Binder design against an SbtR-like transcriptional regulator

The target is a transcriptional regulator SbtR-like C-terminal domain-containing protein from Actinomycetes.

Target sequence: MAPSPCFATREALVDALAVWVTQRFAAAVEAAHPDTAPPLVALYQTTANVLGVKVGWGFAMSQATSADPEVARVHGEVRDTCERLFRRARDAGVLRADVDIAWTRRVYYALIHEAAQNRDEKDADALATLVVDTLLRGAGTPHPDRL

Starting minibinder sequence: SMSKREQKNYFRDEYNALKEALRALGVSEKGVKEFDQKVKDFLESKGVDVSDPSLTTEQLISKAVDQFNDKELGELYDGQLDLFLEVYEENQ

Here is the predicted structure of the unmutated complex.
């Protein structure tokens, strides 16, 4: 356990909590070995790990823009890791060759946010399956009006 | 703006994050139970019926979110942080 910190204000407490929770999410992502595991396995496992973090999901997500630069930096590292995983998935044929990686990540984040609202009804593995299956089946192409 | 479902998850996440933070900082389970009771007492002070022993604190928070206006939701956010600080300082 770390030495006994002193929290002078609610803001100091909130900042410390935001850093701590953000690091929990980053650790959950890294535990899925997103740079080395087979892309589809890594995608399911990353998703399940993130949805299994029991503390602070909504709190951490809401603090990304109002919090300490350390929070922003760790979120950026997670975002970069996610985009690398999607590039690996595209190269392996798991995602279509024509997908926009940044758009795919934003959709993925939206799906995770929605799935997190149902954590009291389904376990993390079931929600991860729903998220990844929805993502991989896609609602359409990035530019359907150009066909 | 957040839906009621999103608000319920947000305030339950705050409660759970604060409980886990007390544990990580070395507060005993007695202190964590004290935090839990203080949250229930706070909800009761704001008009939430906490008398049903079958309801968990998470369920009581969800009930509170259903009945609270924006001002009361702000008070819940600040209140949980204040209660954390009280328990943490008592365990120094």
């Amino acid at each position: 356990m770390a030495p006994s910190p002193c929290f002078a204000t609610r803001e100091a407490l909130v900042d410390a909590l935001a850093v701590w929770v953000t690091q929990r999410f980053a650790a959950a992502v890294e535990a899925a070995h997103p740079d080395t595991a087979p892309p589809l396995v890594a995608l399911y496992q990353t998703t399940a790990n993130v949805l299994g973090v029991k503390v602070g999901w909504g709190f951490a997500m809401s603090q990304a823009t109002s919090a300490d630069p350390e929070v922003a930096r760790v979120h950026g590292e997670v975002r970069d890791t996610c985009e690398r995983l999607f590039r690996r998935a595209r190269d392996a044929g798991v995602l279509r060759a024509d997908v926009d990686i940044a758009w795919t990540r934003r959709v993925y984040y939206a799906l995770i946010h929605e799935a997190a609202q149902n954590r009291d009804e389904k376990d993390a593995d079931a929600l991860a399956t729903l998220v990844v299956d929805t993502l991989l089946r896609g609602a359409g192409t990035p530019h359907p009006d150009r066909l | 703006s957040m839906s009621k479902r999103e608000q319920k998850n947000y305030f339950r996440d705050e409660y759970n994050a604060l409980k886990e933070a007390l544990r990580a900082l070395g507060v005993s389970e007695k202190g964590v139970k004290e935090f839990d009771q203080k949250v229930k007492d706070f909800l009761e002070s704001k008009g939430v019926d906490v008398s049903d022993p079958s309801l968990t604190t998470e369920q009581l928070i969800s009930k509170a979110v259903d009945q609270f206006n924006d001002k009361e939701l702000g008070e819940l956010y600040d209140g949980q942080l204040d209660l954390f600080l009280e328990v943490y300082e008592e365990n120094q």

Every structure and outcome here is a computed prediction, and none rests on a binding measurement.

Candidate 1. E20D, in the binder's first helix, underperforms the starting design by a wide margin in silico. E20 lies against target W20 and V55, whereas the shorter aspartate leaves both and forms a salt bridge with target R24. Binder D13 also loses a hydrogen bond to the target G58 backbone. The new charge pair apparently cannot replace the lost contacts. The starting design remains the reference, the best design so far, on which each candidate is built.

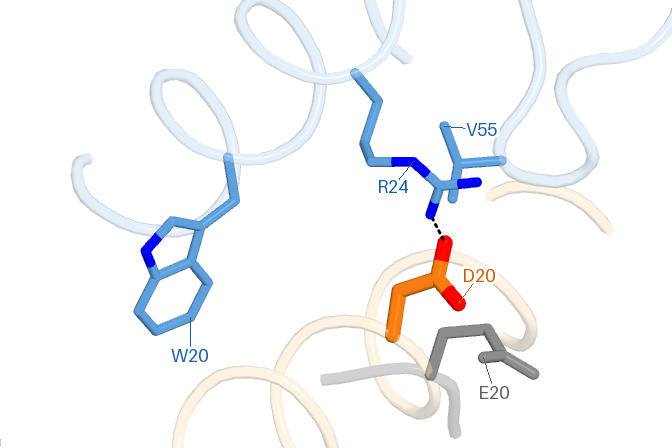
E20D with target W20, R24 and V55; close-ups show the old side chain in gray, the new one in orange and target residues in blue. Here and below, any dashes link polar atoms that lie close in one sampled model; the text counts only contacts that most of the models share.

Candidate 2. With Y77W and D82N in the fourth helix, the binder heavily underperforms the reference in silico. Y77 only grazes target V14, F59 and Q63, while D82 forms a salt bridge with target R10. The candidate has no reliably predicted pose, so its contacts are unknown. Either the added bulk or the lost charge could be responsible.

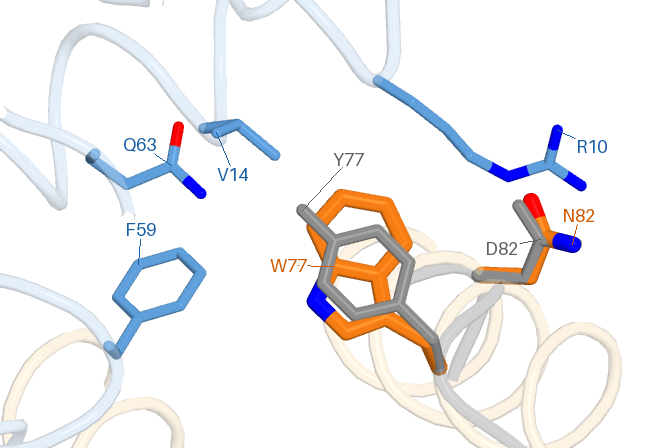
Y77W and D82N laid onto the earlier design's pose, with target R10, V14, F59 and Q63.

Candidate 3. A21F, in the first helix, outperforms the reference in silico. Alanine reaches only target W20, but the phenyl ring also meets F7, L13, A16 and L17. Covering this hydrophobic patch probably outweighs the loss of the hydrogen bond from binder D13 to target G58. This candidate becomes the reference.

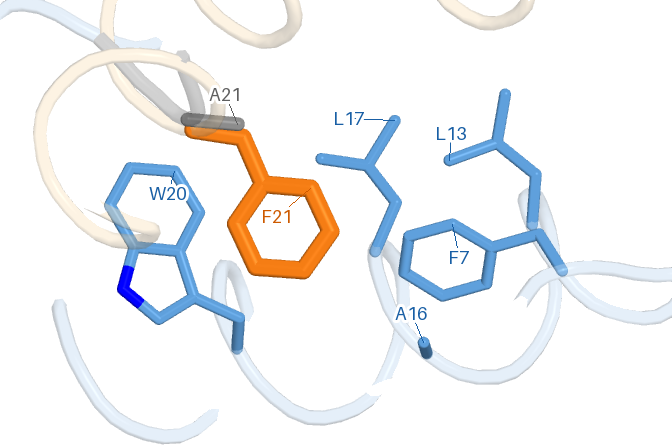
A21F with target F7, L13, A16, L17 and W20.

Candidate 4. Combining N16W and L25M in the first helix leaves the binder level with the reference in silico. Tryptophan rests against target K54, which N16 hardly reaches, and methionine keeps the leucine's contacts with target P5 and F7. The extra surface brings no evident benefit, and neither replacement is kept.

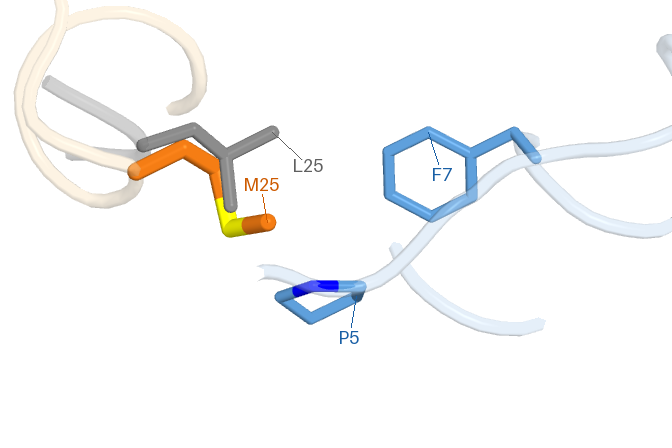
L25M with target P5 and F7.

Candidate 5. Y10F in the first helix and Y88K in the fourth together match the reference in silico. Phenylalanine still sits on target F59. Lysine gives up Y88's contacts with target P5 and F7, including a hydrogen bond to the P5 backbone, which suggests that this loop contact is dispensable. The reference stands.

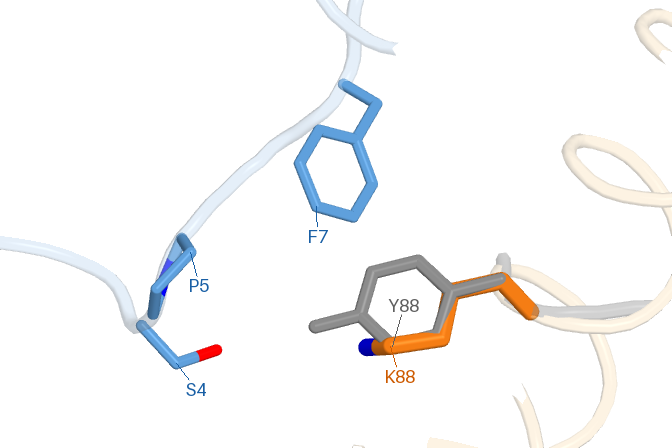
Y88K with target S4, P5 and F7.

Candidate 6. The binder carrying E20M and F84K underperforms in silico. Methionine retains target W20 and adds K54, while lysine, in the fourth helix, keeps target L13 but loses F7. Binder A17 also parts from target V55 and F59, though binder R5 gains hydrogen bonds. A charge on a hydrophobic patch is a plausible cost, but the two replacements cannot be separated.

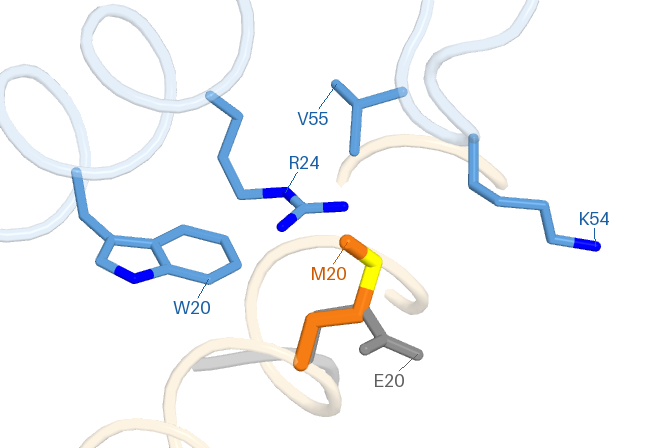
E20M with target W20, R24, K54 and V55.

Candidate 7. N9Q with F84R underperforms severely in silico. In the first helix, glutamine stays against target Q117 but loses the asparagine's hydrogen bond to it. Arginine keeps target L13 and loses F7, and nearby binder L85 and Y88 lose target L13 and P5, respectively. Both candidates with a cation at 84 fare poorly, hinting that it needs a hydrophobe, although each has a second replacement.

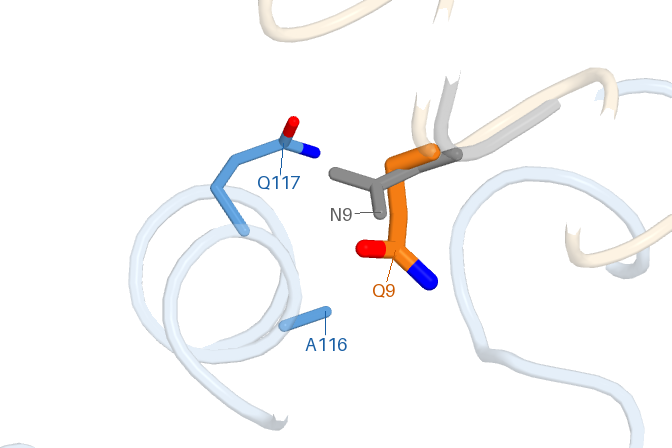
N9Q with target A116 and Q117.

Candidate 8. R12L and A24E, both in the first helix, make no appreciable difference in silico. Leucine gives up R12's salt bridge with target D120, and glutamate lies against target W20 as alanine does. Binder Y10 and A17 also lose target F59. The salt bridge seems nonessential, unless the other replacement offsets its loss. The pair is not adopted.

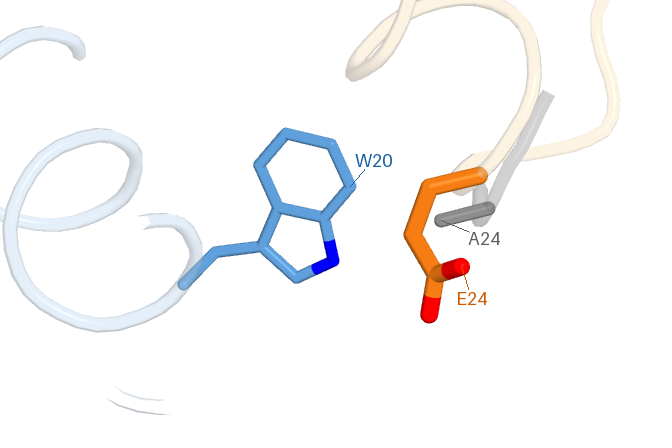
A24E with target W20.

Candidate 9. F21Y performs on a par with the reference in silico. Tyrosine covers the same target residues, F7, L13, A16, L17 and W20, while binder Y88 slips off target P5. The patch appears to accept the hydroxyl without rewarding it, and F21 stays.

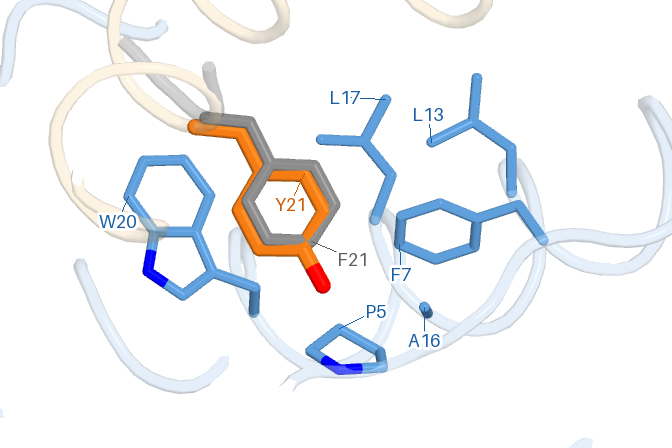
F21Y with target P5, F7, L13, A16, L17 and W20.

Candidate 10. R5Q, near the start of the first helix, ties with the reference in silico. Arginine forms a salt bridge with target E114 and rests on Q117, whereas glutamine makes no lasting contact. This charge pair evidently adds little, perhaps because water competes for both partners. The reference keeps R5.

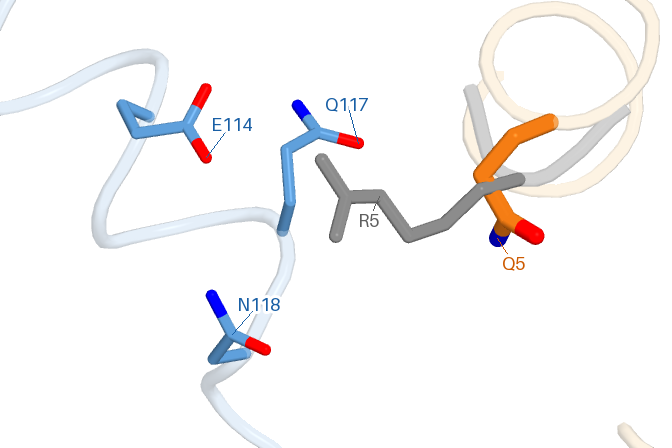
R5Q with target E114, Q117 and N118.

Candidate 11. F21L also holds even in silico. Leucine keeps target L17 and W20 but no longer reaches F7, L13 or A16, and binder Y88 loses target P5. A sizeable hydrophobe seems sufficient in this background, even without a ring. F21 is retained.

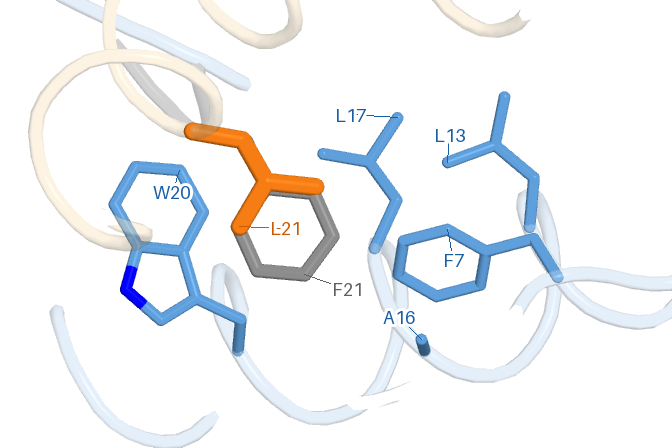
F21L with target F7, L13, A16, L17 and W20.

Candidate 12. With D13T in the first helix and Y88Q in the fourth, performance in silico is essentially unchanged. Threonine touches target V55 and G56, giving up the aspartate's hydrogen bond to the G56 backbone and its contact with F59. Glutamine trades the tyrosine's packing for hydrogen bonds to the backbone of target P5 and F7. Both loops seem to accept other partners, and the reference stands.

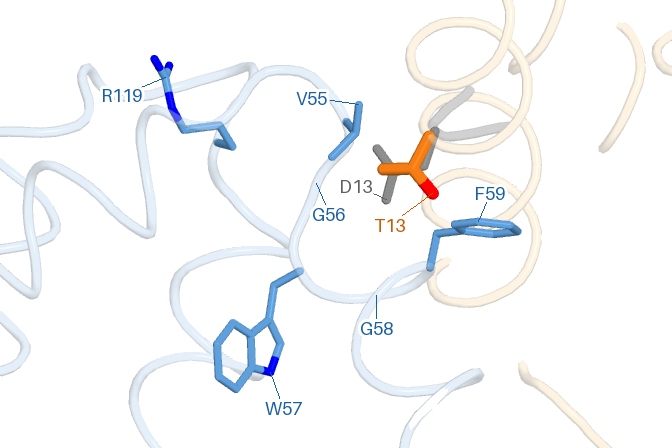
D13T with target V55, G56, W57, G58, F59 and R119.

Candidate 13. E6Q and Y10I, in the first helix, neither outperform nor underperform the reference in silico. Glutamine loses E6's hydrogen bond to target H113 and merely brushes Q117, while isoleucine loses Y10's hold on target F59. Binder D13 regains its hydrogen bond to target G58, and binder E20 regains target V55, which may compensate. Neither replacement is carried forward.

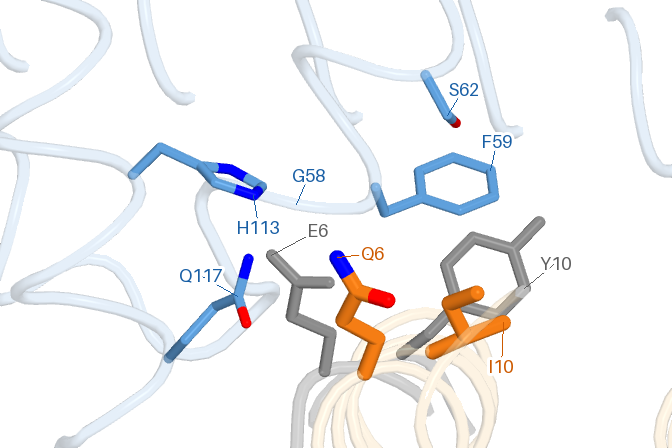
Y10I and E6Q with target G58, F59, S62, H113 and Q117.

Candidate 14. The first-helix pair E14L and A24E outperforms the reference in silico. E14 has no stable partner, whereas leucine settles against target F59, a natural match for a nonpolar side chain. Position 24 stays on target W20, and binder D13 recovers its hydrogen bond to target G58, though binder A17 loses F59. A like-charge approach between binder E58 and target D120 also disappears. The leucine contact is a plausible explanation, but neither replacement is tested alone. Both enter the new reference.

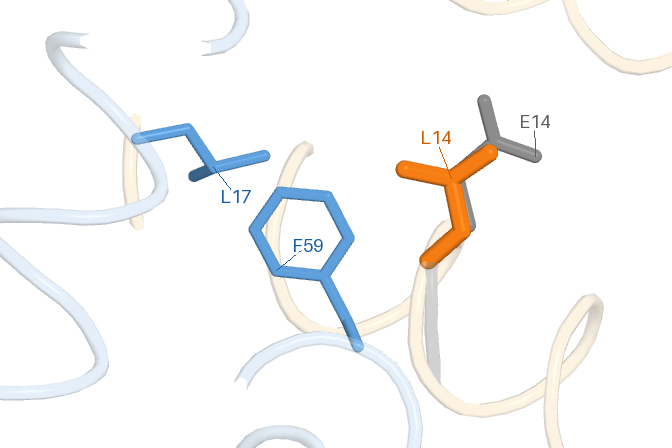
E14L with target L17 and F59.

Candidate 15. R12K in the first helix and D78Y in the fourth give a result comparable to the reference in silico. Lysine preserves the salt bridge with target D120. Tyrosine still lies against target R10 but cannot form the aspartate's salt bridge, so packing may partly stand in for charge here. The reference is unchanged.

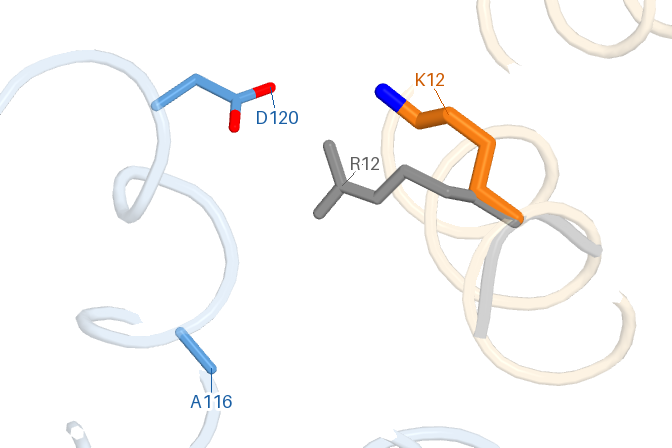
R12K with target A116 and D120.

Candidate 16. E20R with E24N keeps pace with the reference in silico. Arginine maintains contact with target W20 and V55 and adds K54, while asparagine stays on W20 and gains a hydrogen bond to it. Since a charge reversal is tolerated here and the short aspartate is not, reach may matter more than charge at position 20. Neither replacement is kept.

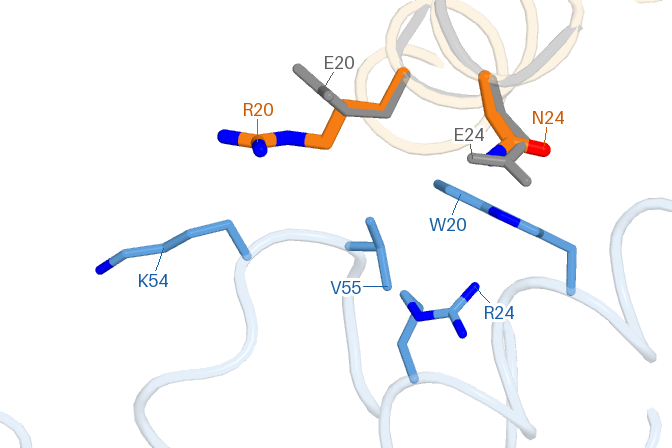
E20R and E24N with target W20, R24, K54 and V55.

Candidate 17. F21R underperforms the reference in silico, and the drop is large. Arginine keeps target L17 and W20 but loses F7, L13 and A16. Leucine makes those same contacts without penalty in candidate 11, so the likelier cause is a charged group on a hydrophobic surface.

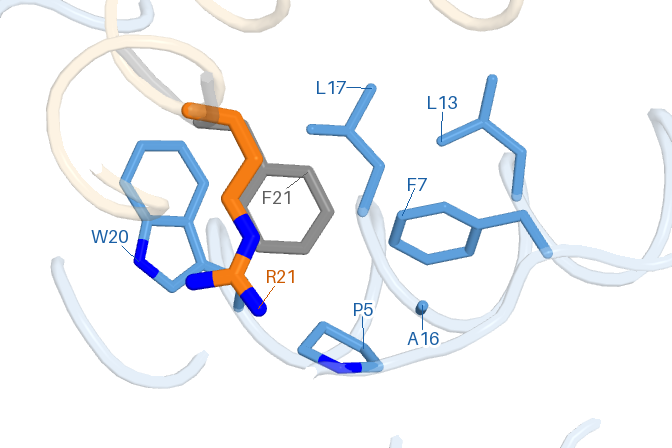
F21R with target P5, F7, L13, A16, L17 and W20.

Candidate 18. Together, L14Q and F21L underperform markedly in silico. Glutamine still touches target F59 but offers it a polar amide, and L21 retains only target W20. Binder D13 loses its hydrogen bond to target G58. Because F21L alone is tolerated in the earlier reference, suspicion falls on L14Q or on weakening both hydrophobic contacts at once.

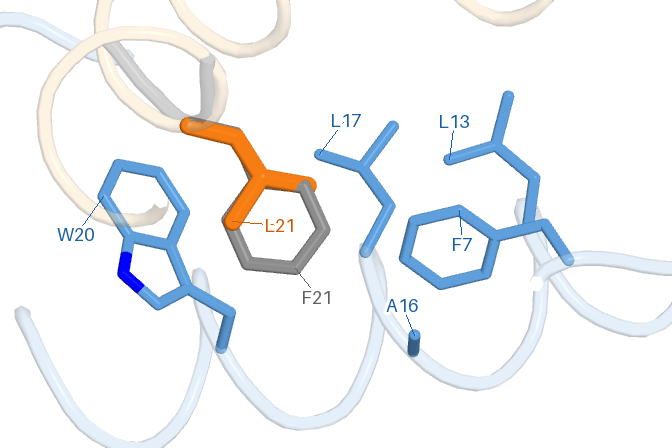
F21L with target F7, L13, A16, L17 and W20.

Candidate 19. F21L paired with D78N underperforms in silico. Leucine covers only target L17 and W20, and asparagine stays against target R10 without the salt bridge, while binder Y10 gains a contact with target S62. Similar losses are tolerated separately in candidates 11 and 15, so they may add up here, though the contacts do not settle this.

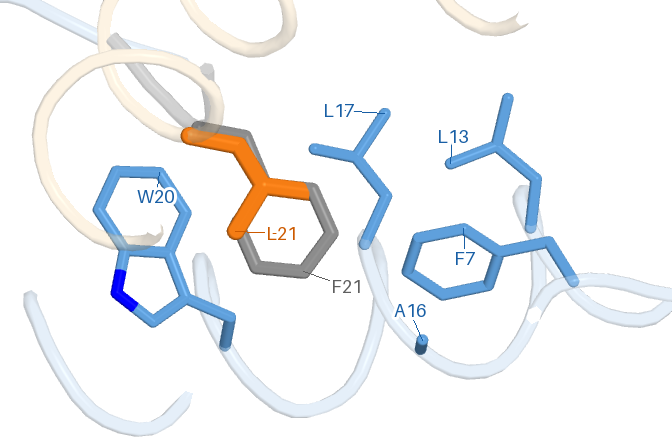
F21L with target F7, L13, A16, L17 and W20.

The best design overall is candidate 14, which carries E14L, A21F and A24E. It far outperforms the starting design in silico, and its interface is predicted with confidence.

Final sequence: SMSKREQKNYFRDLYNALKEFLRELGVSEKGVKEFDQKVKDFLESKGVDVSDPSLTTEQLISKAVDQFNDKELGELYDGQLDLFLEVYEENQ

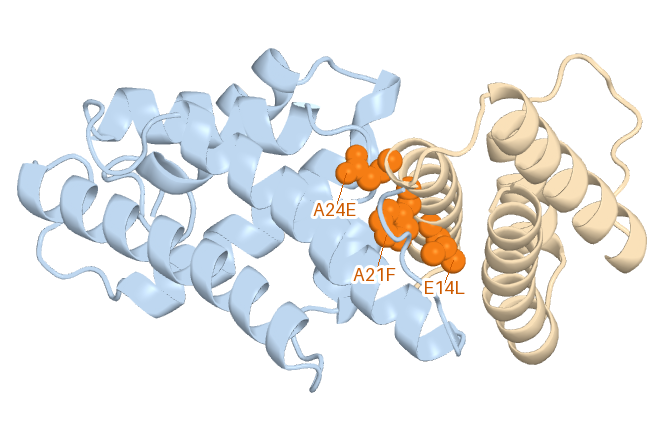
The final complex, with the target in pale blue, the binder in pale orange and side chains that differ from the start as orange spheres.

The predictions favor a binder whose first and fourth helices cover the target's hydrophobic surface. The clearest preference is for a large, uncharged side chain at binder position 21, facing target F7, L13, A16, L17 and W20. Phenylalanine and tyrosine both serve, while leucine holds up alone but not in the combinations tried. Leucine at 14 against target F59 and phenylalanine at 84 against target F7 and L13 also appear favored, on evidence from paired replacements. Binder L18, L81 and L85 extend this nonpolar face but are untested.

Around that core, the predictions favor a long side chain at binder position 20 that reaches target W20. Binder D78 and D82, which pair with target R10, and binder N9, which hydrogen-bonds to target Q117, are prudent to keep, though their individual contributions are unresolved. Binder positions 5, 6, 10, 12, 13, 24 and 88 appear more permissive. The choices to avoid are arginine at 21 and aspartate at 20 and, less certainly, a positive charge at 84, glutamine at 14, and Y77W combined with D82N.